Q: The target is S-adenosylmethionine decarboxylase proenzyme from Candidatus Methanosuratincola: MKELGRHFIFELFGCDPKALDDIQGIEEAMERGALESGLTILGRVFHRFSPQGVTGVLVVAESHVSIHTWPELGYAALDVFTCGKNTDPMKVFSRIAELLKPASNSVVEMKRGVLCAGEVGK

The starting binder is a nanobody, numbered sequentially along its chain: QVQLVESGGGLAKPGGSLRLSCVATGTISDISTKGWYRQAPGKDRELVAEIFRSGYTKYADSVKGRFTISRDDAKNAVYLQMSDLKSEDTAVYYCNILARRRRGGTYTAREYWGQGTRVTVSS

The two are predicted to dock like this:
Amino acid sequence: MKELGRHFIFELFGCDPKALDDIQGIEEAMERGALESGLTILGRVFHRFSPQGVTGVLVVAESHVSIHTWPELGYAALDVFTCGKNTDPMKVFSRIAELLKPASNSVVEMKRGVLCAGEVGK
Amino acid sequence: QVQLVESGGGLAKPGGSLRLSCVATGTISDISTKGWYRQAPGKDRELVAEIFRSGYTKYADSVKGRFTISRDDAKNAVYLQMSDLKSEDTAVYYCNILARRRRGGTYTAREYWGQGTRVTVSS
């Protein structure tokens, strides 16, 4: 079967609370990681919540990169969805991990848009 | 339209010091990251140091404790202070920036490279 895209879902635990609230540092790490992953950045939206926490999305030609942080829990949720064949989403994770310094993490890769040939009747 | 001009390279003795400077010219609205890379003859280009606007820095293991990166956003400049130079530091040093641009309501982020400045550490 041929998938349309790959979706990487990262959990980052035990992160530095100050880094988790650093909207500018998070944005910069995501941008550099996306570039190094072979992604083409088309747009960005980042927001810092009161009293703390960051949500950010990069729109890339290959789909998206997003992050949500909870400084009070030491936790970040990062995801990379790409349809690009010559991409390495782990480099986004590496750059974010260098900044956030998680004590542990997990990753799940989901194949998206898995379609059978001649999909009929769905 | 955006140009990076490196300066401060040259010949140094082992144990010596050099300070590299890079100034971005042209129309730049926002610079995200600044860095220095180097390429020795016959080798791949490698990261030497980078600095985020946030203050985060990263150094290659081979230069930690000897090199210091800094930035001056008012001048669109990045600097590399090199101390305790070794023959292994001989390379062409390239300035690199990641700049953000807004064009007709759209955002892009683009990488720009300097032409390079040569550093030679003679034994």

A: All structures and binding effects here come from computed models of the complex, with nothing measured.

Q: The first trial is Y56F/L98I/R100E. In the binder's CDR2, Tyr56 rests against target Glu98 and Leu99. In CDR3, Leu98 touches target Glu31 and Leu35, while Arg100 forms salt bridges with target Glu27 and Glu31, close to Arg44. Give me a call: keep, cut, or indifferent?

A: Cut; predicted binding worsens greatly, so the starting design remains the reference, the best so far. The variant has no reliable pose to read contacts from. R100E is a plausible culprit because it puts a negative charge beside target glutamates, but its effect is not separated from the others.

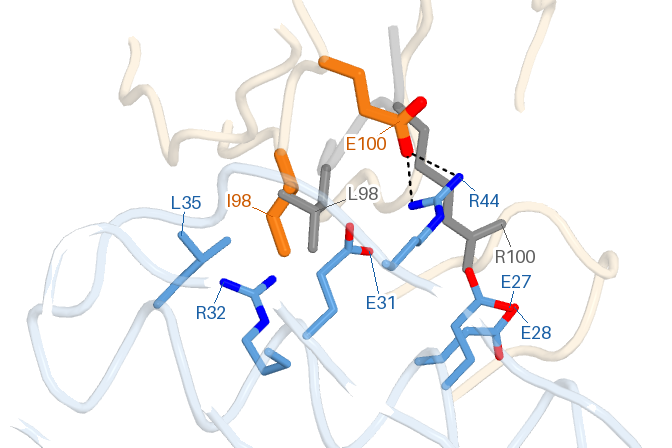
Binder mutations R100E and L98I near target Glu27, Glu31, Leu35 and Arg44, with old side chains gray, new ones orange and target residues blue. Each close-up shows one of several predicted models, with close polar atoms joined by dashes; the discussion ignores those that don't recur across predictions.

Q: Next is F52R/N96E. Binder Phe52, in CDR2, lies against Glu28 and Ala29 on a target helix, and Asn96, in CDR3, hydrogen-bonds to target Arg32. Claim: this variant and the reference bind about equally. True or false?

A: False; the variant is predicted to bind far worse and is dropped. Its placement on the target is uncertain. Glutamate might seem a good partner for target Arg32, but any benefit may be outweighed by swapping the binder's aromatic ring for a flexible, charged chain.

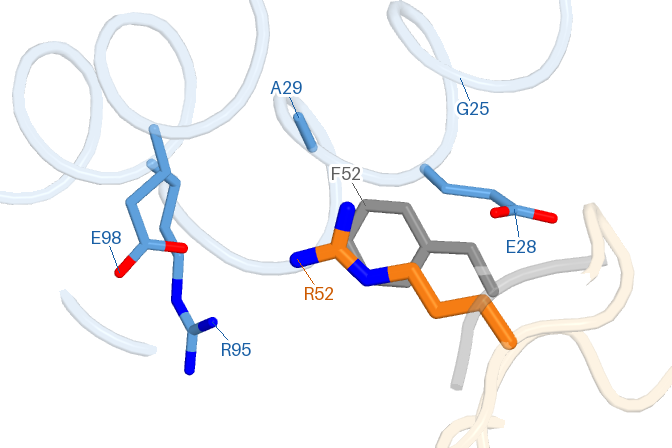
Binder mutation F52R with target Gly25, Glu28, Ala29 and Arg95.

Q: Binder Ser54, in CDR2, touches target Gln24 and hydrogen-bonds to target Glu28 through both backbone and side chain. I'm worried S54A might wreck binding. Should I be?

A: No, it is predicted to enhance binding, and S54A joins the reference. Alanine gives up the side-chain hydrogen bond but keeps the backbone one and the contact with target Gln24. Nearby, binder Tyr56 gains a hydrogen bond to target Asp22 and settles against Asp22 and Gly25. Removing the hydroxyl seems to let the loop sit better, which can be worth more than a hydrogen bond.

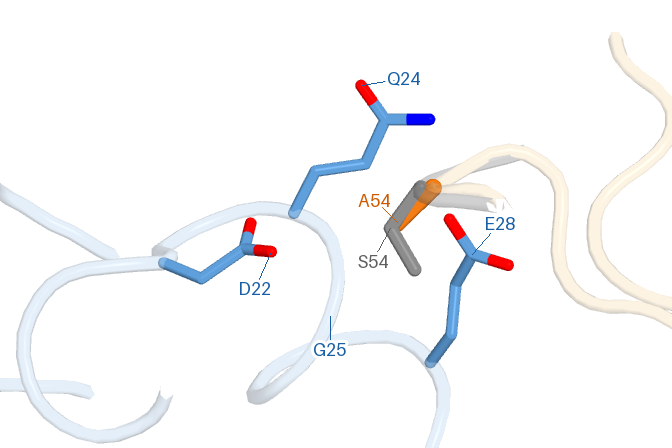
Binder mutation S54A with target Asp22, Gln24, Gly25 and Glu28.

Q: Now K58R/L98F/Y107F. Binder Lys58, in CDR2, pairs with target Glu98 near Arg95, and binder Leu98 touches target Leu35. Tyr107, in CDR3, hydrogen-bonds to target Glu31 and lies over Ile41, Gly43 and Arg44. Tell me plainly whether this helps or harms binding.

A: It harms predicted binding severely, and the reference stays. No dependable pose emerges. The mutations look conservative, yet together they enlarge a cation near target Arg95, add bulk beside the helix and remove a hydrogen-bonding hydroxyl. Any of these could contribute.

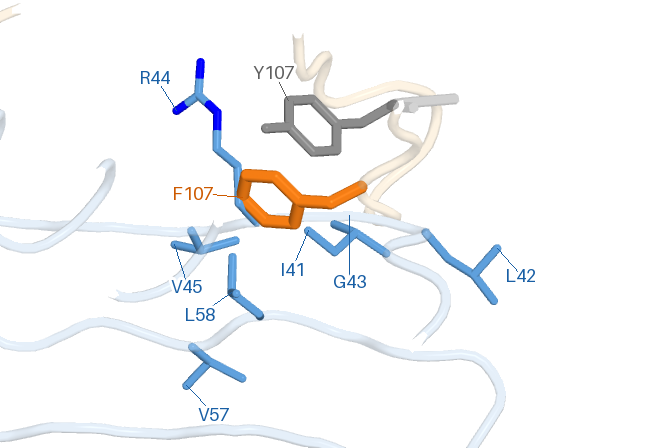
Binder mutation Y107F, laid onto the reference pose, with target Ile41, Leu42, Gly43 and Arg44.

Q: In A54S/L98Y/Y107N, binder Ala54, which meets target Gln24 and Glu28, returns to serine. Binder Leu98 again starts against target Leu35, and binder Tyr107 against target Glu31, Ile41, Gly43 and Arg44. Keep, cut, or indifferent?

A: Cut; modelled binding is much worse, with no trustworthy docking arrangement. Serine undoes the earlier gain. Tyrosine may also be too large for binder position 98, as phenylalanine may be, and asparagine cannot cover the surface that the ring at 107 does.

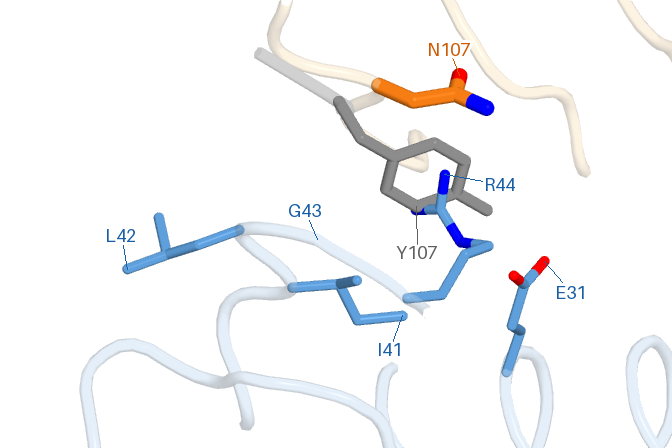
Binder mutation Y107N with target Glu31, Ile41, Gly43 and Arg44.

Q: Binder Thr33, in CDR1, only grazes target Glu28 and Arg32. Claim: the T33I variant and the reference bind about equally. True or false?

A: False; it is predicted to bind worse and is set aside. Isoleucine itself just brushes target Arg32, while binder Lys34, Ile51 and Phe52 pick up contacts with that arginine. However, binder Ser32 loses its hydrogen bond to target Glu31, and binder Tyr56 loses its packing against target Asp22 and Gly25. In this setting, the mutation appears to shift the binder at the expense of more useful contacts.

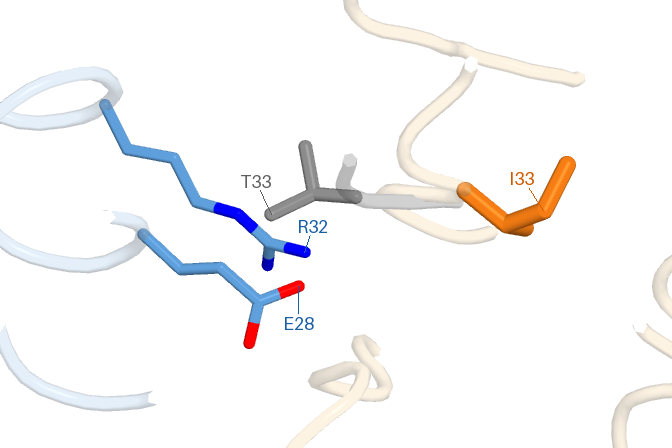
Binder mutation T33I with target Glu28 and Arg32.

Q: Next is F52Y/L98I/A109S. Binder Phe52 sits on target Glu28 and Ala29, binder Leu98 meets target Leu35, and Ala109, in CDR3, hardly reaches target Leu35 and Ile41. Should I worry that this wrecks binding?

A: No, binding is expected to improve, and all three mutations enter the reference. Binder Tyr52 keeps the ring's contacts, and Ile98 now spans target Glu31, Arg32 and Leu35. Binder Ser109 hydrogen-bonds to target Glu31 and Arg44 and touches Ile41. Elsewhere, binder Glu50 gains a salt bridge to target Arg32, while binder Tyr107 lets go of target Glu31, Ile41 and Gly43. A small hydroxyl that both donates and accepts hydrogen bonds plausibly suits the space between a glutamate and an arginine, though no mutation can take sole credit.

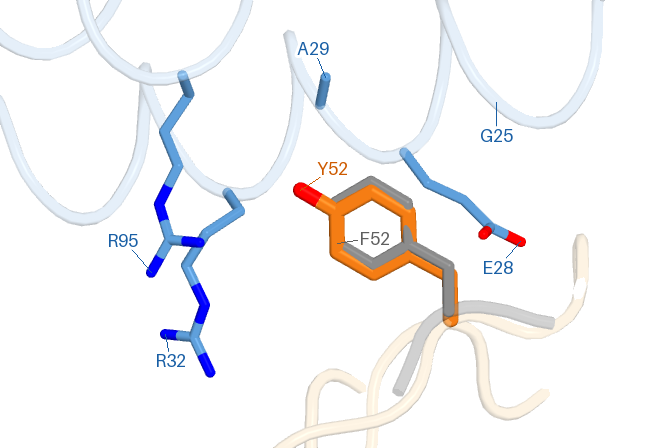
Binder mutation F52Y with target Gly25, Glu28, Ala29 and Arg32.

Q: Binder Ser32, in CDR1, touches target Glu28 and hydrogen-bonds to Glu31. Plainly, does S32Y help or harm?

A: It harms predicted binding greatly and is discarded. The model finds no convincing placement. Serine probably fits close against the target helix, where a tyrosine ring would lack room and would carry its hydroxyl too far out to make the same bond.

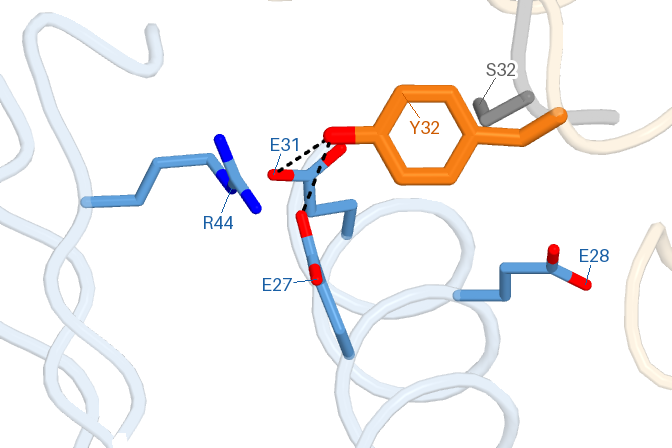
Binder mutation S32Y with target Glu27, Glu28, Glu31 and Arg44.

Q: Then Y52R/N96Q/R100I. Binder Tyr52 covers target Glu28 and Ala29, binder Asn96 bonds to target Arg32, and binder Arg100 pairs with target Glu27 and Glu31. Your call: keep, cut, or indifferent?

A: Cut; computed binding falls sharply, and the pose is too uncertain to interpret. Isoleucine cannot make salt bridges, arginine again removes the ring at binder position 52, and glutamine's extra length may misplace the amide. How the damage divides among them is unknown.

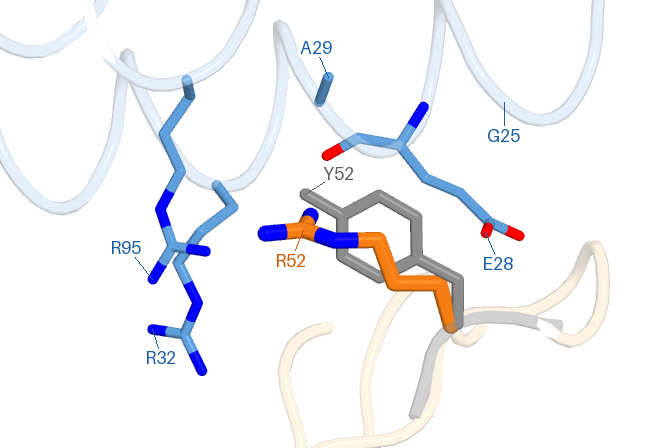
Binder mutation Y52R, laid onto the reference pose, with target Glu28, Ala29, Arg32 and Arg95.

Q: Now T33I/Y107T. Binder Thr33 still skims target Glu28 and Arg32. Binder Tyr107 leans on Arg44, in a target strand, and hydrogen-bonds to it through its own backbone. True or false: variant and reference bind about equally?

A: False; the variant is predicted to bind better and becomes the reference. Binder Ile33 now sits firmly against target Glu28 and Arg32, and binder Thr107 keeps the interactions with target Arg44, so the ring looks dispensable here. Binder Thr106 loses its contacts with that strand. Since T33I alone is unfavorable in the earlier setting, either the intervening mutations let isoleucine fit or Y107T outweighs its cost.

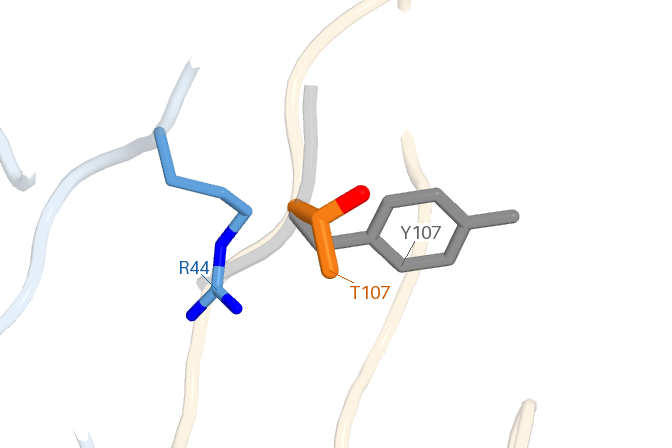
Binder mutation Y107T with target Arg44.

Q: K34M/T57I changes binder Lys34 in CDR1 and Thr57 in CDR2, neither in steady contact with the target. I'm worried it might still wreck binding. Should I be?

A: No, predicted binding improves, and both mutations join the reference. Neither new side chain touches the target consistently. Binder Ser32 trades packing against target Glu28 for a hydrogen bond to it, and binder Arg100 loses packing against target Glu27 while keeping its salt bridges. These contacts do not really explain the gain; an effect on loop shape is possible.

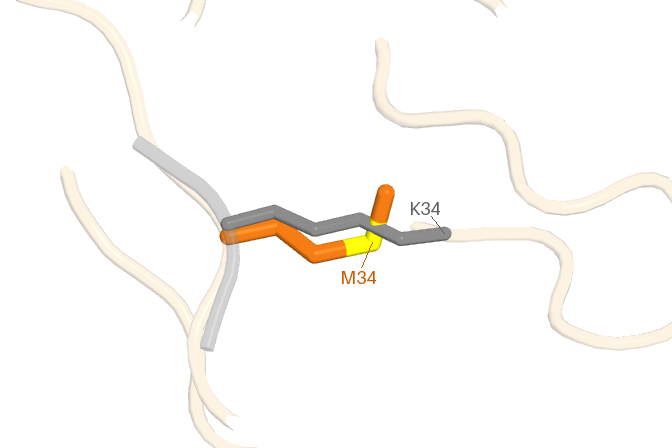
Binder mutation K34M, with no target residue near enough to be drawn.

Q: Next is I33V/Y56L/R100N. Binder Ile33 meets target Glu28 and Arg32, binder Tyr56 hydrogen-bonds to target Asp22 and touches Leu99, and binder Arg100 pairs with target Glu27 and Glu31. Tell me plainly: help or harm?

A: Harm, and a lot of it in the prediction, so the reference holds. No credible pose is found. Leucine lacks the hydroxyl for target Asp22, asparagine lacks the charge for the glutamates, and valine offers less surface, so several anchors probably weaken together.

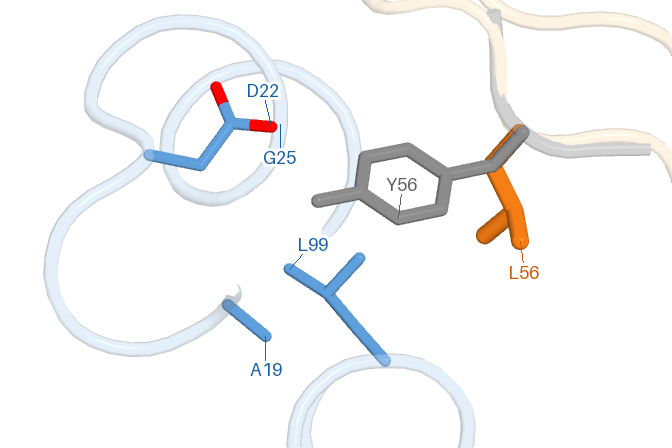
Binder mutation Y56L, laid onto the reference pose, with target Ala19, Asp22, Gly25 and Leu99.

Q: What about I33Y/K58R/N96W? Binder Ile33 touches target Glu28 and Arg32, binder Lys58 lies against target Glu98 in a salt bridge, and binder Asn96 hydrogen-bonds to target Arg32. Keep, cut, or indifferent?

A: Cut; binding is predicted to be far weaker. Binder Tyr33 keeps the same neighbors, Arg58 keeps the salt bridge without the packing, and Trp96 touches target Arg32 without the hydrogen bond. Binder Arg53 gains a salt bridge to target Asp22, but it and binder Ser32 lose their hydrogen bonds to target Glu28, and binder Tyr52 leaves target Ala29. Large rings around target Arg32 may push the binder out of register with the helix.

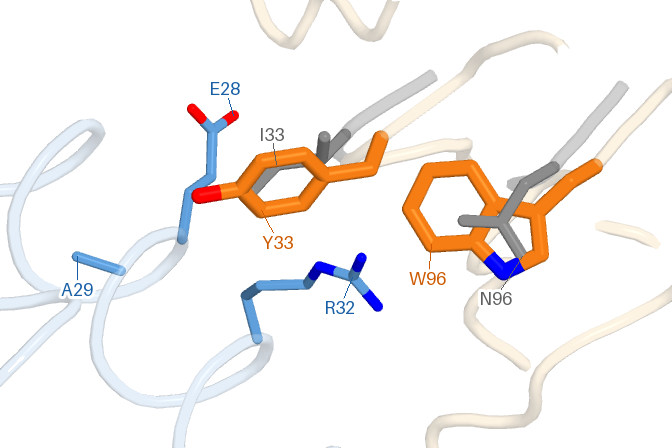
Binder mutations I33Y and N96W with target Glu28, Ala29 and Arg32.

Q: A54S/S109A restores two starting residues. Binder Ala54 meets target Gln24 and Glu28, while binder Ser109 hydrogen-bonds to target Glu31 and Arg44 and touches Ile41. Claim: binding stays about equal. True or false?

A: False; modelled binding is far worse, and the reference is unchanged. Binder Ala109 retains only packing against target Glu31. Binder Ser54 regains its side-chain bond to target Glu28, but binder Ser32 loses its own, and binder Tyr56 parts from target Asp22. The hydroxyl seems useful at 109 and disruptive at 54.

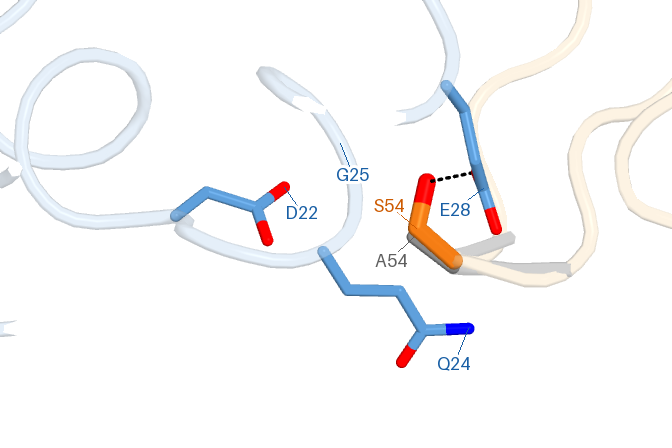
Binder mutation A54S with target Asp22, Gln24, Gly25 and Glu28.

Q: A54S/I57T changes binder Ala54, against target Gln24 and Glu28, along with binder Ile57, which has no lasting target contact. Should I worry about this pair?

A: Yes, binding is predicted to worsen greatly, and the pair is rejected. Again binder Ser54 bonds to target Glu28 while binder Ser32 loses that bond and binder Tyr56 loses target Asp22. The repetition suggests that serine holds CDR2 in a less favorable position, although I57T may add to the loss.

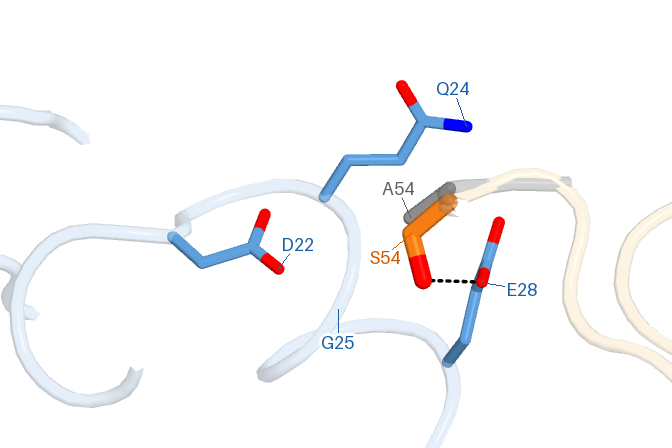
Binder mutation A54S beside target Asp22, Gln24, Gly25 and Glu28.

Q: Which design comes out best overall?

A: The one carrying T33I/K34M/F52Y/S54A/T57I/L98I/Y107T/A109S. It has a confidently modelled interface and is predicted to bind far better than the start.

Its sequence is: QVQLVESGGGLAKPGGSLRLSCVATGTISDISIMGWYRQAPGKDRELVAEIYRAGYIKYADSVKGRFTISRDDAKNAVYLQMSDLKSEDTAVYYCNIIARRRRGGTTTSREYWGQGTRVTVSS

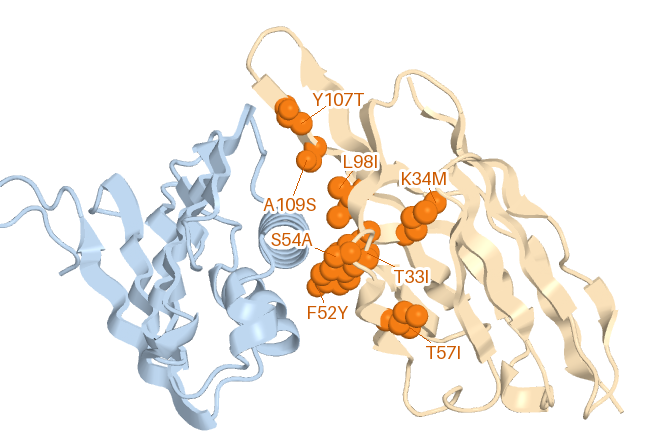
The whole final complex, with the target pale blue, the binder pale orange and side chains that differ from the start as orange spheres.

Q: What does this target want from a binder?

A: The predictions favor a close fit along the charged target helix bearing Glu27, Glu28, Glu31 and Arg32. On the binder, that means small hydroxyls at 32 and 109 and a positive Arg100 for the glutamates, with Tyr37, Asn96 and Glu111 as polar partners for the arginine. An aromatic ring at binder position 52 and isoleucine at 98 supply packing, as does isoleucine at 33 in a suitable setting.

Around that core, they favor alanine at binder position 54, with Tyr56 reaching target Asp22, and salt bridges from binder Glu50 and Lys58 to target Arg95 and Glu98, respectively. Threonine suffices at binder position 107 with Ser109 present, and binder Met34 and Ile57 are favored as a pair for unclear reasons.

The clearest things to avoid on the binder are tyrosine at 32 and serine at 54. The predictions also disfavor variants that lose Arg100 or Tyr56, put arginine at 52 or 58, or add rings at 33, 96 or 98, though that evidence comes only from combined mutations.